Designing a minibinder against a Pseudoalteromonas DUF1311 domain-containing protein

Target sequence: MKRHFFVLTIGLGACLFNTVDANEIAQCAPVGETPDSRRDYIQCLDRQLELLRRDLTAWQNKRQLQLENFAKQSGITQPLDIYLRSQQSFDSYLEDSCRWRYLRVMPDAAAAAMAYKHCELRLIEQRIDSYRVPLD

Starting binder: SDLDELEDFIEEFLDLSPDEIEEKTKALSKDELEYARRLWKAYARYVAEVEGLSEEELQEILDEIESMGEKHFRLFLEYHLNQAKKQAQ

This is the structural model for those sequences.
Amino acid sequence: MKRHFFVLTIGLGACLFNTVDANEIAQCAPVGETPDSRRDYIQCLDRQLELLRRDLTAWQNKRQLQLENFAKQSGITQPLDIYLRSQQSFDSYLEDSCRWRYLRVMPDAAAAAMAYKHCELRLIEQRIDSYRVPLD
Amino acid sequence: SDLDELEDFIEEFLDLSPDEIEEKTKALSKDELEYARRLWKAYARYVAEVEGLSEEELQEILDEIESMGEKHFRLFLEYHLNQAKKQAQ
Repeated sequence: MKRHFFVLTIGLGACLFNTVDANEIAQCAPVGETPDSRRDYIQCLDRQLELLRRDLTAWQNKRQLQLENFAKQSGITQPLDIYLRSQQSFDSYLEDSCRWRYLRVMPDAAAAAMAYKHCELRLIEQRIDSYRVPLD
Repeated sequence: SDLDELEDFIEEFLDLSPDEIEEKTKALSKDELEYARRLWKAYARYVAEVEGLSEEELQEILDEIESMGEKHFRLFLEYHLNQAKKQAQ
């Protein structure tokens, strides 16, 4: 059998980079040197992302309610409409900002996943911070 | 065989531009992704046999492929399909 399309590119680049200081955002124990520790670290990042996404959703819903109330009181709907469009723009920005970081790090798939998730954590936290500024 | 199926799967992407590969990998259904995941695990086993990887080394690679969520596996596919395109040229 001739299976020659591929150089050895699947997952064998799991050499240890110390991804050190990025885990401070996620409050995860630093990634160790073993494959099991990399898997556990990624699972920790996923748990922290779930928490941040819940927080982001809560802030998004709160701001939407404020703008719905403004529209009801004023008859002016453009702030709400543009806000909802800004949510779609953020989703696209998040995806593209993080996917190029993933692809830059390939073929080391574990490191690529960490790079993507670190990027997500940073950008979601920034978006949450923008909501902490009072509307009024 | 799963390796023959992998060659056929890759062939569908070889004439596509990088942007078209991105679009097509994003459009794969969940079932198509799991089919591709099976094919890439079969490739990992083949490479492990040819390169003489230990059973532990092979299991680490298989675990990596299996543990990827859909979003990350689509990116994994996108990368490797672009690499296969370069090698075919």

Every structure here is predicted, and every effect on binding is judged from those computed complexes rather than measured.

1. Q: How does D4N/L6V/E22D, in the binder's first two helices, compare with the starting design, our first incumbent? A: It comes out far behind in the prediction, with no reliable placement on the target. Binder D4 and E22 form salt bridges with target R3 and R99 respectively, while L6 has no steady contact. Asparagine removes a charge and aspartate shortens a reach, but their effects cannot be separated. The incumbent stays.

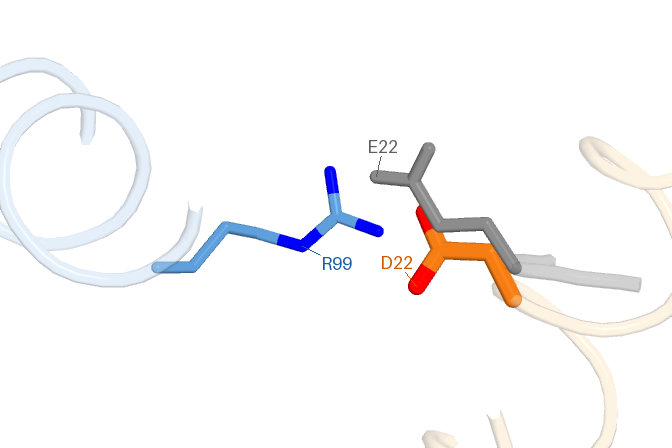
E22D beside target R99, with the old side chain gray, the new one orange and target residues blue. These views use one predicted model apiece and draw its polar contacts as dashes; some don't hold up in repeat predictions, and the text doesn't count them.

2. Q: What does L6M do in helix 1, with H72Q/Y79L in helix 5? A: Predicted binding is greatly reduced. The incumbent's H72 nestles against target Y102, A113 and Y116, and its Y79 lies on target M106 and P107. Giving up both rings plausibly removes useful packing, though the variant's complex is too uncertain to show it. The changes are dropped.

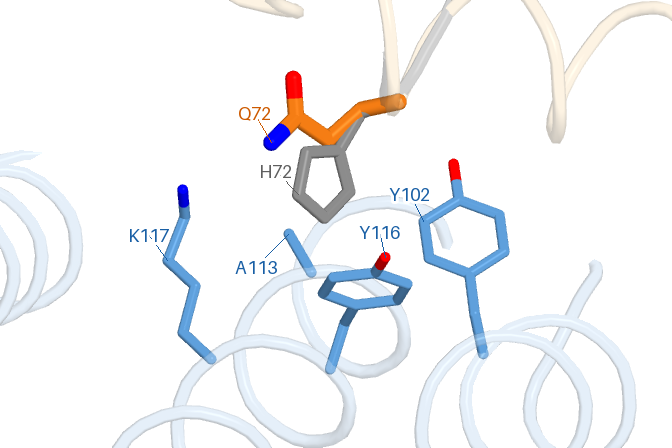
H72Q, laid onto the earlier pose, with target Y102, A113, Y116 and K117.

3. Q: How does the binder fare with E22L in helix 2 and L53I in a loop? A: It is expected to be a weaker binder and is set aside. Position 53 has no steady contact either way. L22 still touches target R99 but cannot form a salt bridge, and binder Y43 loses its hydrogen bond to the target V7 backbone. Relieving the like-charge encounter with target D96 apparently does not compensate.

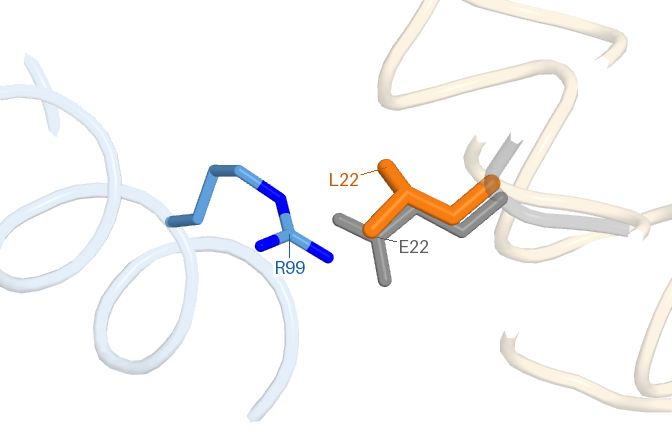
E22L beside target R99.

4. Q: What follows from S1A/Y43R/L75N, at the N-terminus and in helices 3 and 5? A: The variant falls far behind in the prediction and is discarded, lacking a dependable pose. Binder S1 only grazes the target, but Y43 hydrogen-bonds to the backbone of target F6 and V7 and rests on F6 and I10. Arginine may suit that oily stretch poorly. L75N also alters a side chain lying against target R99, Y102, L103 and Y116, so the cause is unresolved.

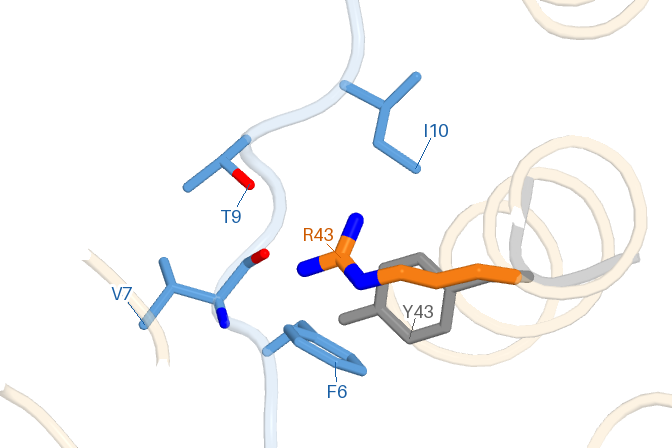
Y43R, laid onto the earlier pose, with target F6, V7, T9 and I10.

5. Q: What about S1A/E22I with Y46H in helix 3? A: Predicted binding is reduced, so the incumbent stands. Like leucine, I22 touches target R99 without pairing with its charge. Binder positions 1, 3 and 46 also lose touch with target R3, so either region could account for the decline.

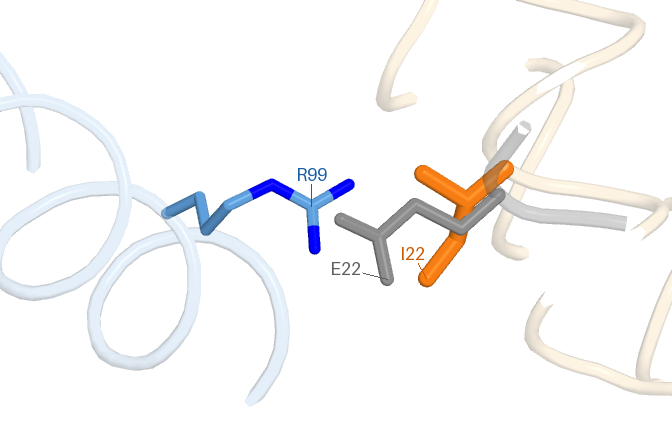
E22I beside target R99.

6. Q: How do A44S in helix 3 and K71R in helix 5 affect the design? A: A much weaker binder is expected, and neither is kept. The incumbent's A44 just brushes target I10, while its K71 lies on target Y116 and pairs with E120, close to the positive R53. Arginine preserves the charge and serine adds little bulk, so these contacts do not readily explain why no credible complex emerges.

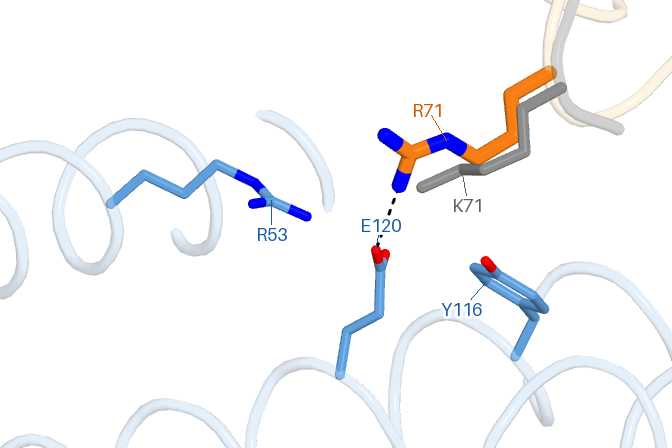
K71R with target R53, Y116 and E120.

7. Q: Where does E22T/Y43F, plus M68F in a loop, leave the binder? A: Far behind the incumbent in the prediction, without a trustworthy pose. Threonine cannot maintain the salt bridge to target R99, and phenylalanine lacks the hydroxyl that lets Y43 bond to the target backbone. Binder M68 only skims target A109. Either polar loss could matter, and all three changes are dropped.

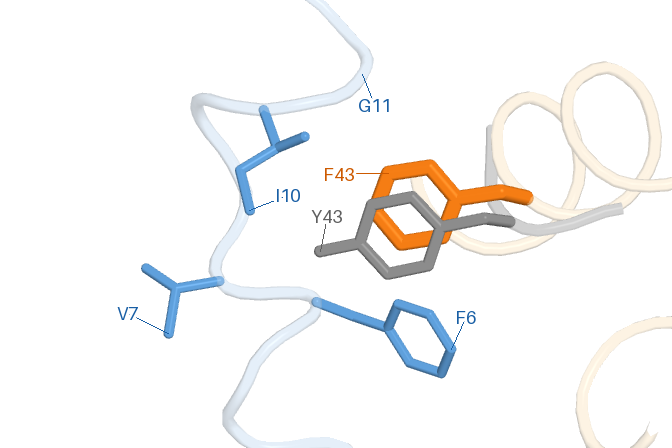
Y43F with target F6, V7, I10 and G11.

8. Q: What happens with I10T/E22D/L75S, in helices 1, 2 and 5? A: Predicted binding is improved, and this becomes the incumbent. Binder S75 gives up leucine's packing on target L103 and Y116 but hydrogen-bonds to R99. D22 keeps the salt bridge to R99 and adds a backbone hydrogen bond, and binder T25 bonds to the same arginine. Binder K26 switches from target E95 to D96, while T10 touches target F6 instead of F5. A richer polar network around R99 is a likely reason, though no single change can claim the gain.

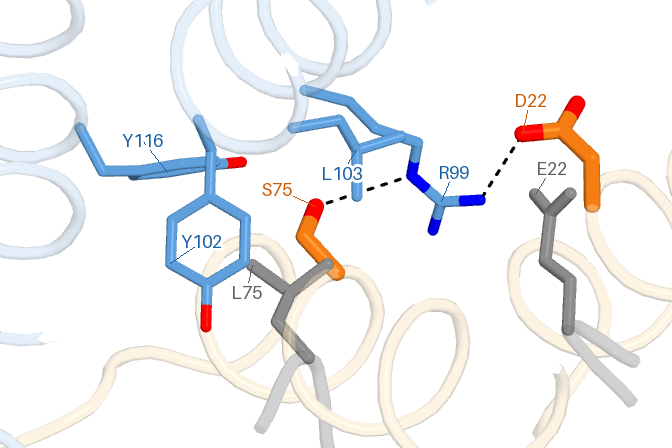
L75S and E22D with target R99, Y102, L103 and Y116.

9. Q: How does D4L in helix 1 combine with E78D/Q87D in helix 5? A: Predicted binding drops sharply, and the set is rejected. Binder D4 has no steady contact in this incumbent, E78 pairs with target R99, and Q87 grazes target F5, F6 and V7. A charge beside those hydrophobic residues might be unwelcome, but the variant has no reliable structure to confirm that.

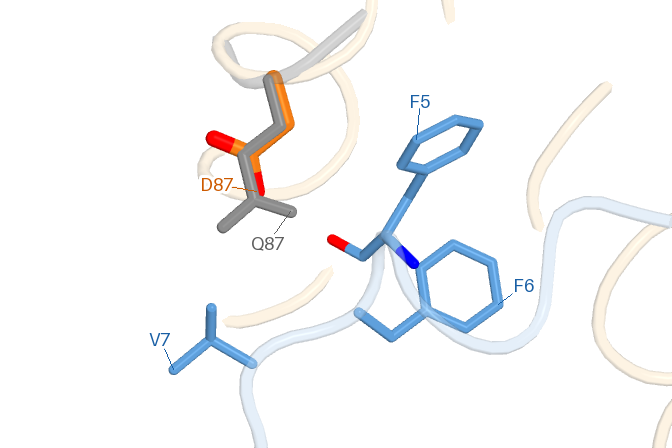
Q87D, laid onto the earlier pose, with target F5, F6 and V7.

10. Q: What is the effect of L3K/T10D in helix 1 together with Q87V? A: The design comes out far behind in the prediction and is not retained. Binder L3 has no steady contact and Q87 only faint ones, but T10 lies against target F6. Aspartate would put a charge on that ring, a possible reason the binder finds no convincing placement.

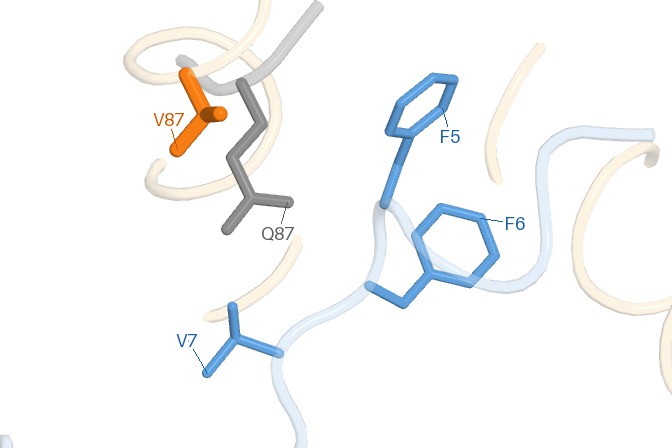
Q87V, laid onto the earlier pose, with target F5, F6 and V7.

11. Q: What if the binder takes T10V/S75L? A: It is expected to bind much more weakly, so the incumbent holds. Both changes replace a hydroxyl-bearing side chain with a hydrocarbon. Valine keeps threonine's shape beside target F6, whereas leucine cannot supply serine's hydrogen bond to target R99. That makes position 75 the likelier cause, though the modelled pose is unreliable.

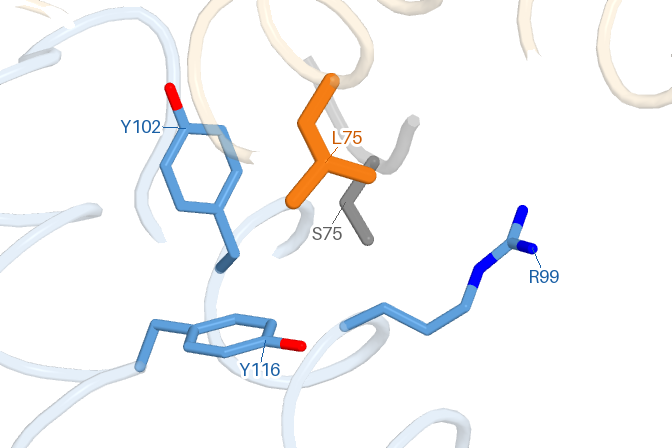
S75L with target R99, Y102 and Y116.

12. Q: How does E60P in helix 4 fare alongside E78D? A: The pair comes out ahead in the prediction and is carried forward. Binder D78 retains the packing and salt bridge with target R99, and S75 now also touches target Y116. P60 gives up glutamate's contact with target L12 and its salt bridge to R39. Since proline usually disrupts helices too, the gain is not well explained. It does show that E78D, rejected within round 9's set, can be accommodated.

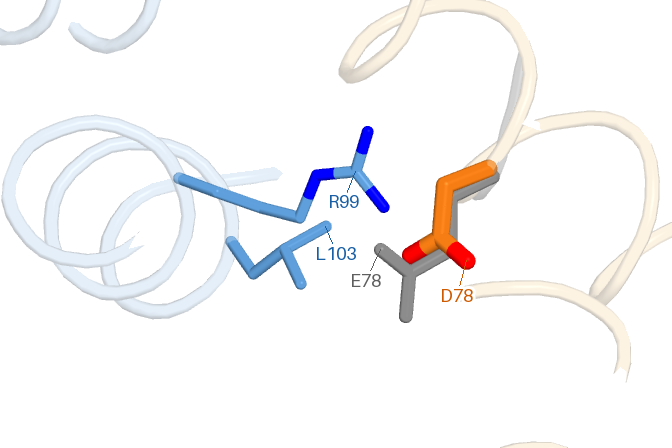
E78D with target R99 and L103.

13. Q: What do L3W/E7D do in helix 1? A: Predicted binding is essentially unchanged, and the incumbent remains. Binder L3 hardly reaches target R3, and W3 finds no steady partner. The shorter D7 loses glutamate's hydrogen bond to the R3 backbone, while binder V47 gains contact with target L8. This edge of the interface seems fairly forgiving.

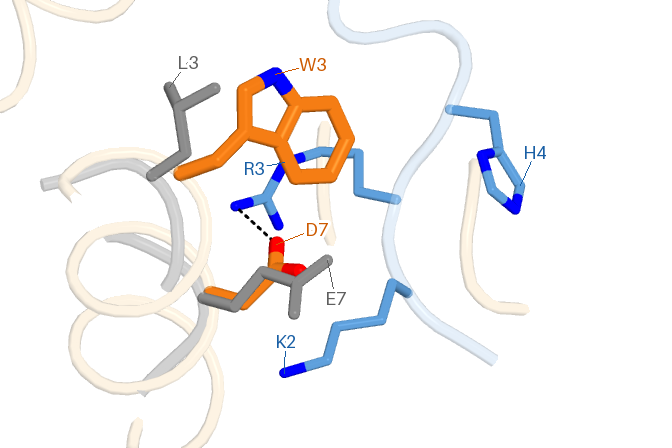
E7D and L3W with target K2, R3 and H4.

14. Q: How does helix 5 respond to K71M/S75L? A: Predicted binding is greatly reduced, and both are dropped. Binder K71 lies along target D91, L94 and E95, with a backbone hydrogen bond to Y116, whereas M71 merely touches Y116. L75 packs on the same residues as serine but loses the hydrogen bond to target R99. The binder shifts, and its D22 and T25 lose their hydrogen bonds to R99 too, suggesting that these polar contacts depend on one another.

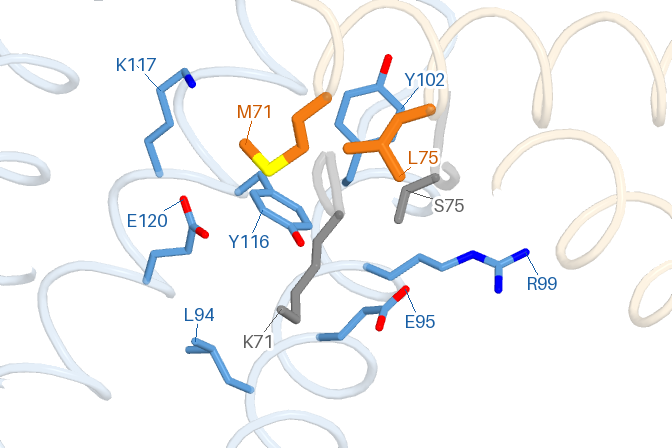
S75L and K71M with target L94, E95, R99, Y102, Y116, K117 and E120.

15. Q: And S67T in helix 4 with S75L/Q83E? A: This lands far behind in the prediction and is discarded, with no dependable complex. Binder S67 only brushes target D46 and K117, and Q83 has no steady contact. Suspicion again falls on losing serine's bond to target R99, although S75L has not been tested alone.

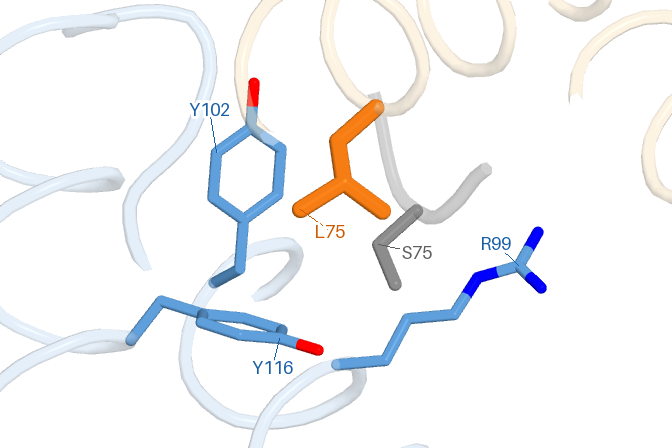
S75L with target R99, Y102 and Y116.

16. Q: What comes of E11S/D22E/H72L, in helices 1, 2 and 5? A: A far weaker binder is expected, and the incumbent stays. Binder E11 has no steady partner, and E22 restores the starting residue, keeping an acid for target R99. Leucine replaces the flat, polar H72 ring among target Y102, A113, Y116 and K117, which may be why the placement becomes uncertain.

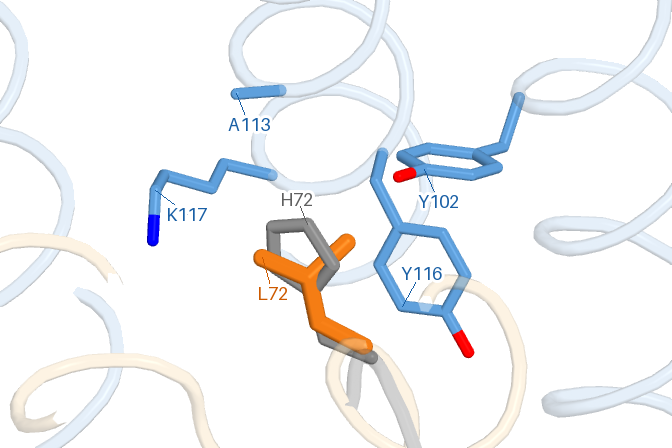
H72L, laid onto the earlier pose, with target Y102, A113, Y116 and K117.

17. Q: How do D4Y/L6P in helix 1 and A84I in helix 5 compare with the incumbent? A: They come out far behind in the prediction and are not kept. Binder D4 now pairs with target R3, and L6 and A84 both touch target F6. Tyrosine removes the charge, proline may distort the helix, and isoleucine could crowd F6. With no credible pose, these remain possibilities.

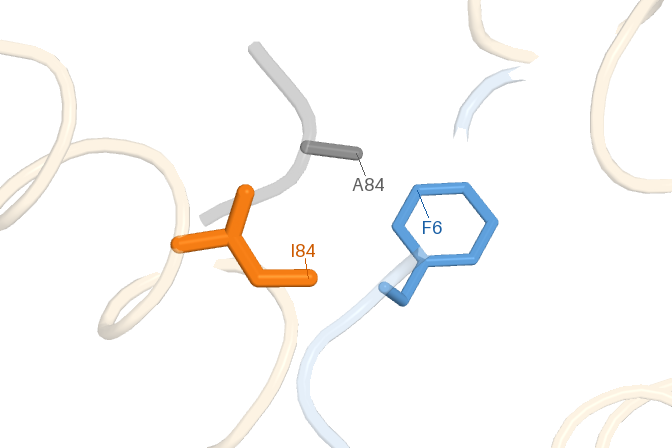
A84I, laid onto the earlier pose, with target F6.

18. Q: What does D22Y/H72A/D78E do in helices 2 and 5? A: Predicted binding falls steeply, leaving the incumbent in place and the variant without a reliable pose. Tyrosine removes an acid from beside target R99, glutamate lengthens another, and alanine would largely vacate the site between target Y102 and Y116. The lost charge and lost ring are both plausible causes.

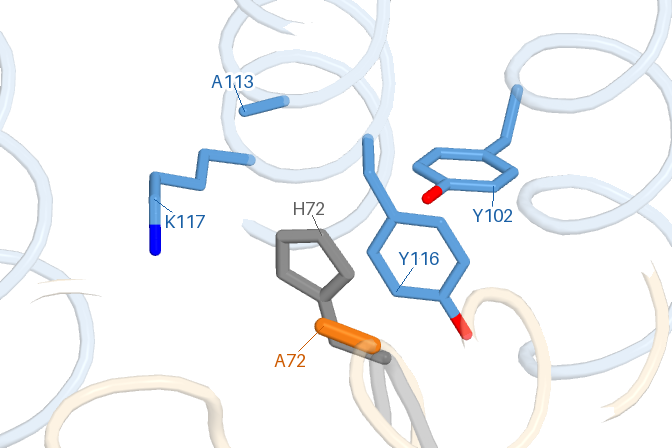
H72A, laid onto the earlier pose, with target Y102, A113, Y116 and K117.

The best design overall is the round 12 incumbent, carrying I10T/E22D/E60P/L75S/E78D. It has a confidently modelled interface and is expected to be a much stronger binder than the start.

Final binder: SDLDELEDFTEEFLDLSPDEIDEKTKALSKDELEYARRLWKAYARYVAEVEGLSEEELQPILDEIESMGEKHFRSFLDYHLNQAKKQAQ

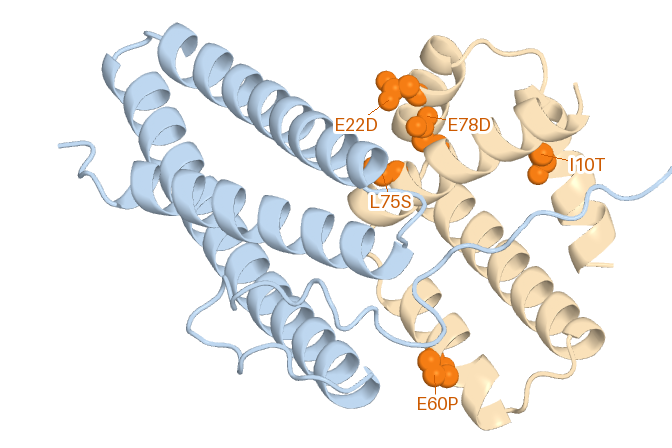
The whole final complex, with the target pale blue, the binder pale orange and the side chains that differ from the start as orange spheres.

What does this target want? The predictions favor polar partners around target R99: aspartates at binder positions 22 and 78, and hydroxyls at T25 and S75. Nearby, binder K26 and R74 pair with target D96 and E95, and K71 lies along D91, L94 and E95. They also favor keeping the binder's H72 ring against target Y102 and Y116, and its Y79 on L103, M106 and P107.

The target's N-terminal stretch takes mostly hydrophobic packing, with binder L6, Y43 and A84 on F6, and I65 and F76 on I10. Binder Y43 adds a hydrogen bond to the target backbone there.

The predictions disfavor uncharged residues at binder position 22, a return to leucine at 75, replacement of Y43 or H72, and new charges beside target F6. Because every round combined changes, these preferences are inferred from patterns rather than isolated tests.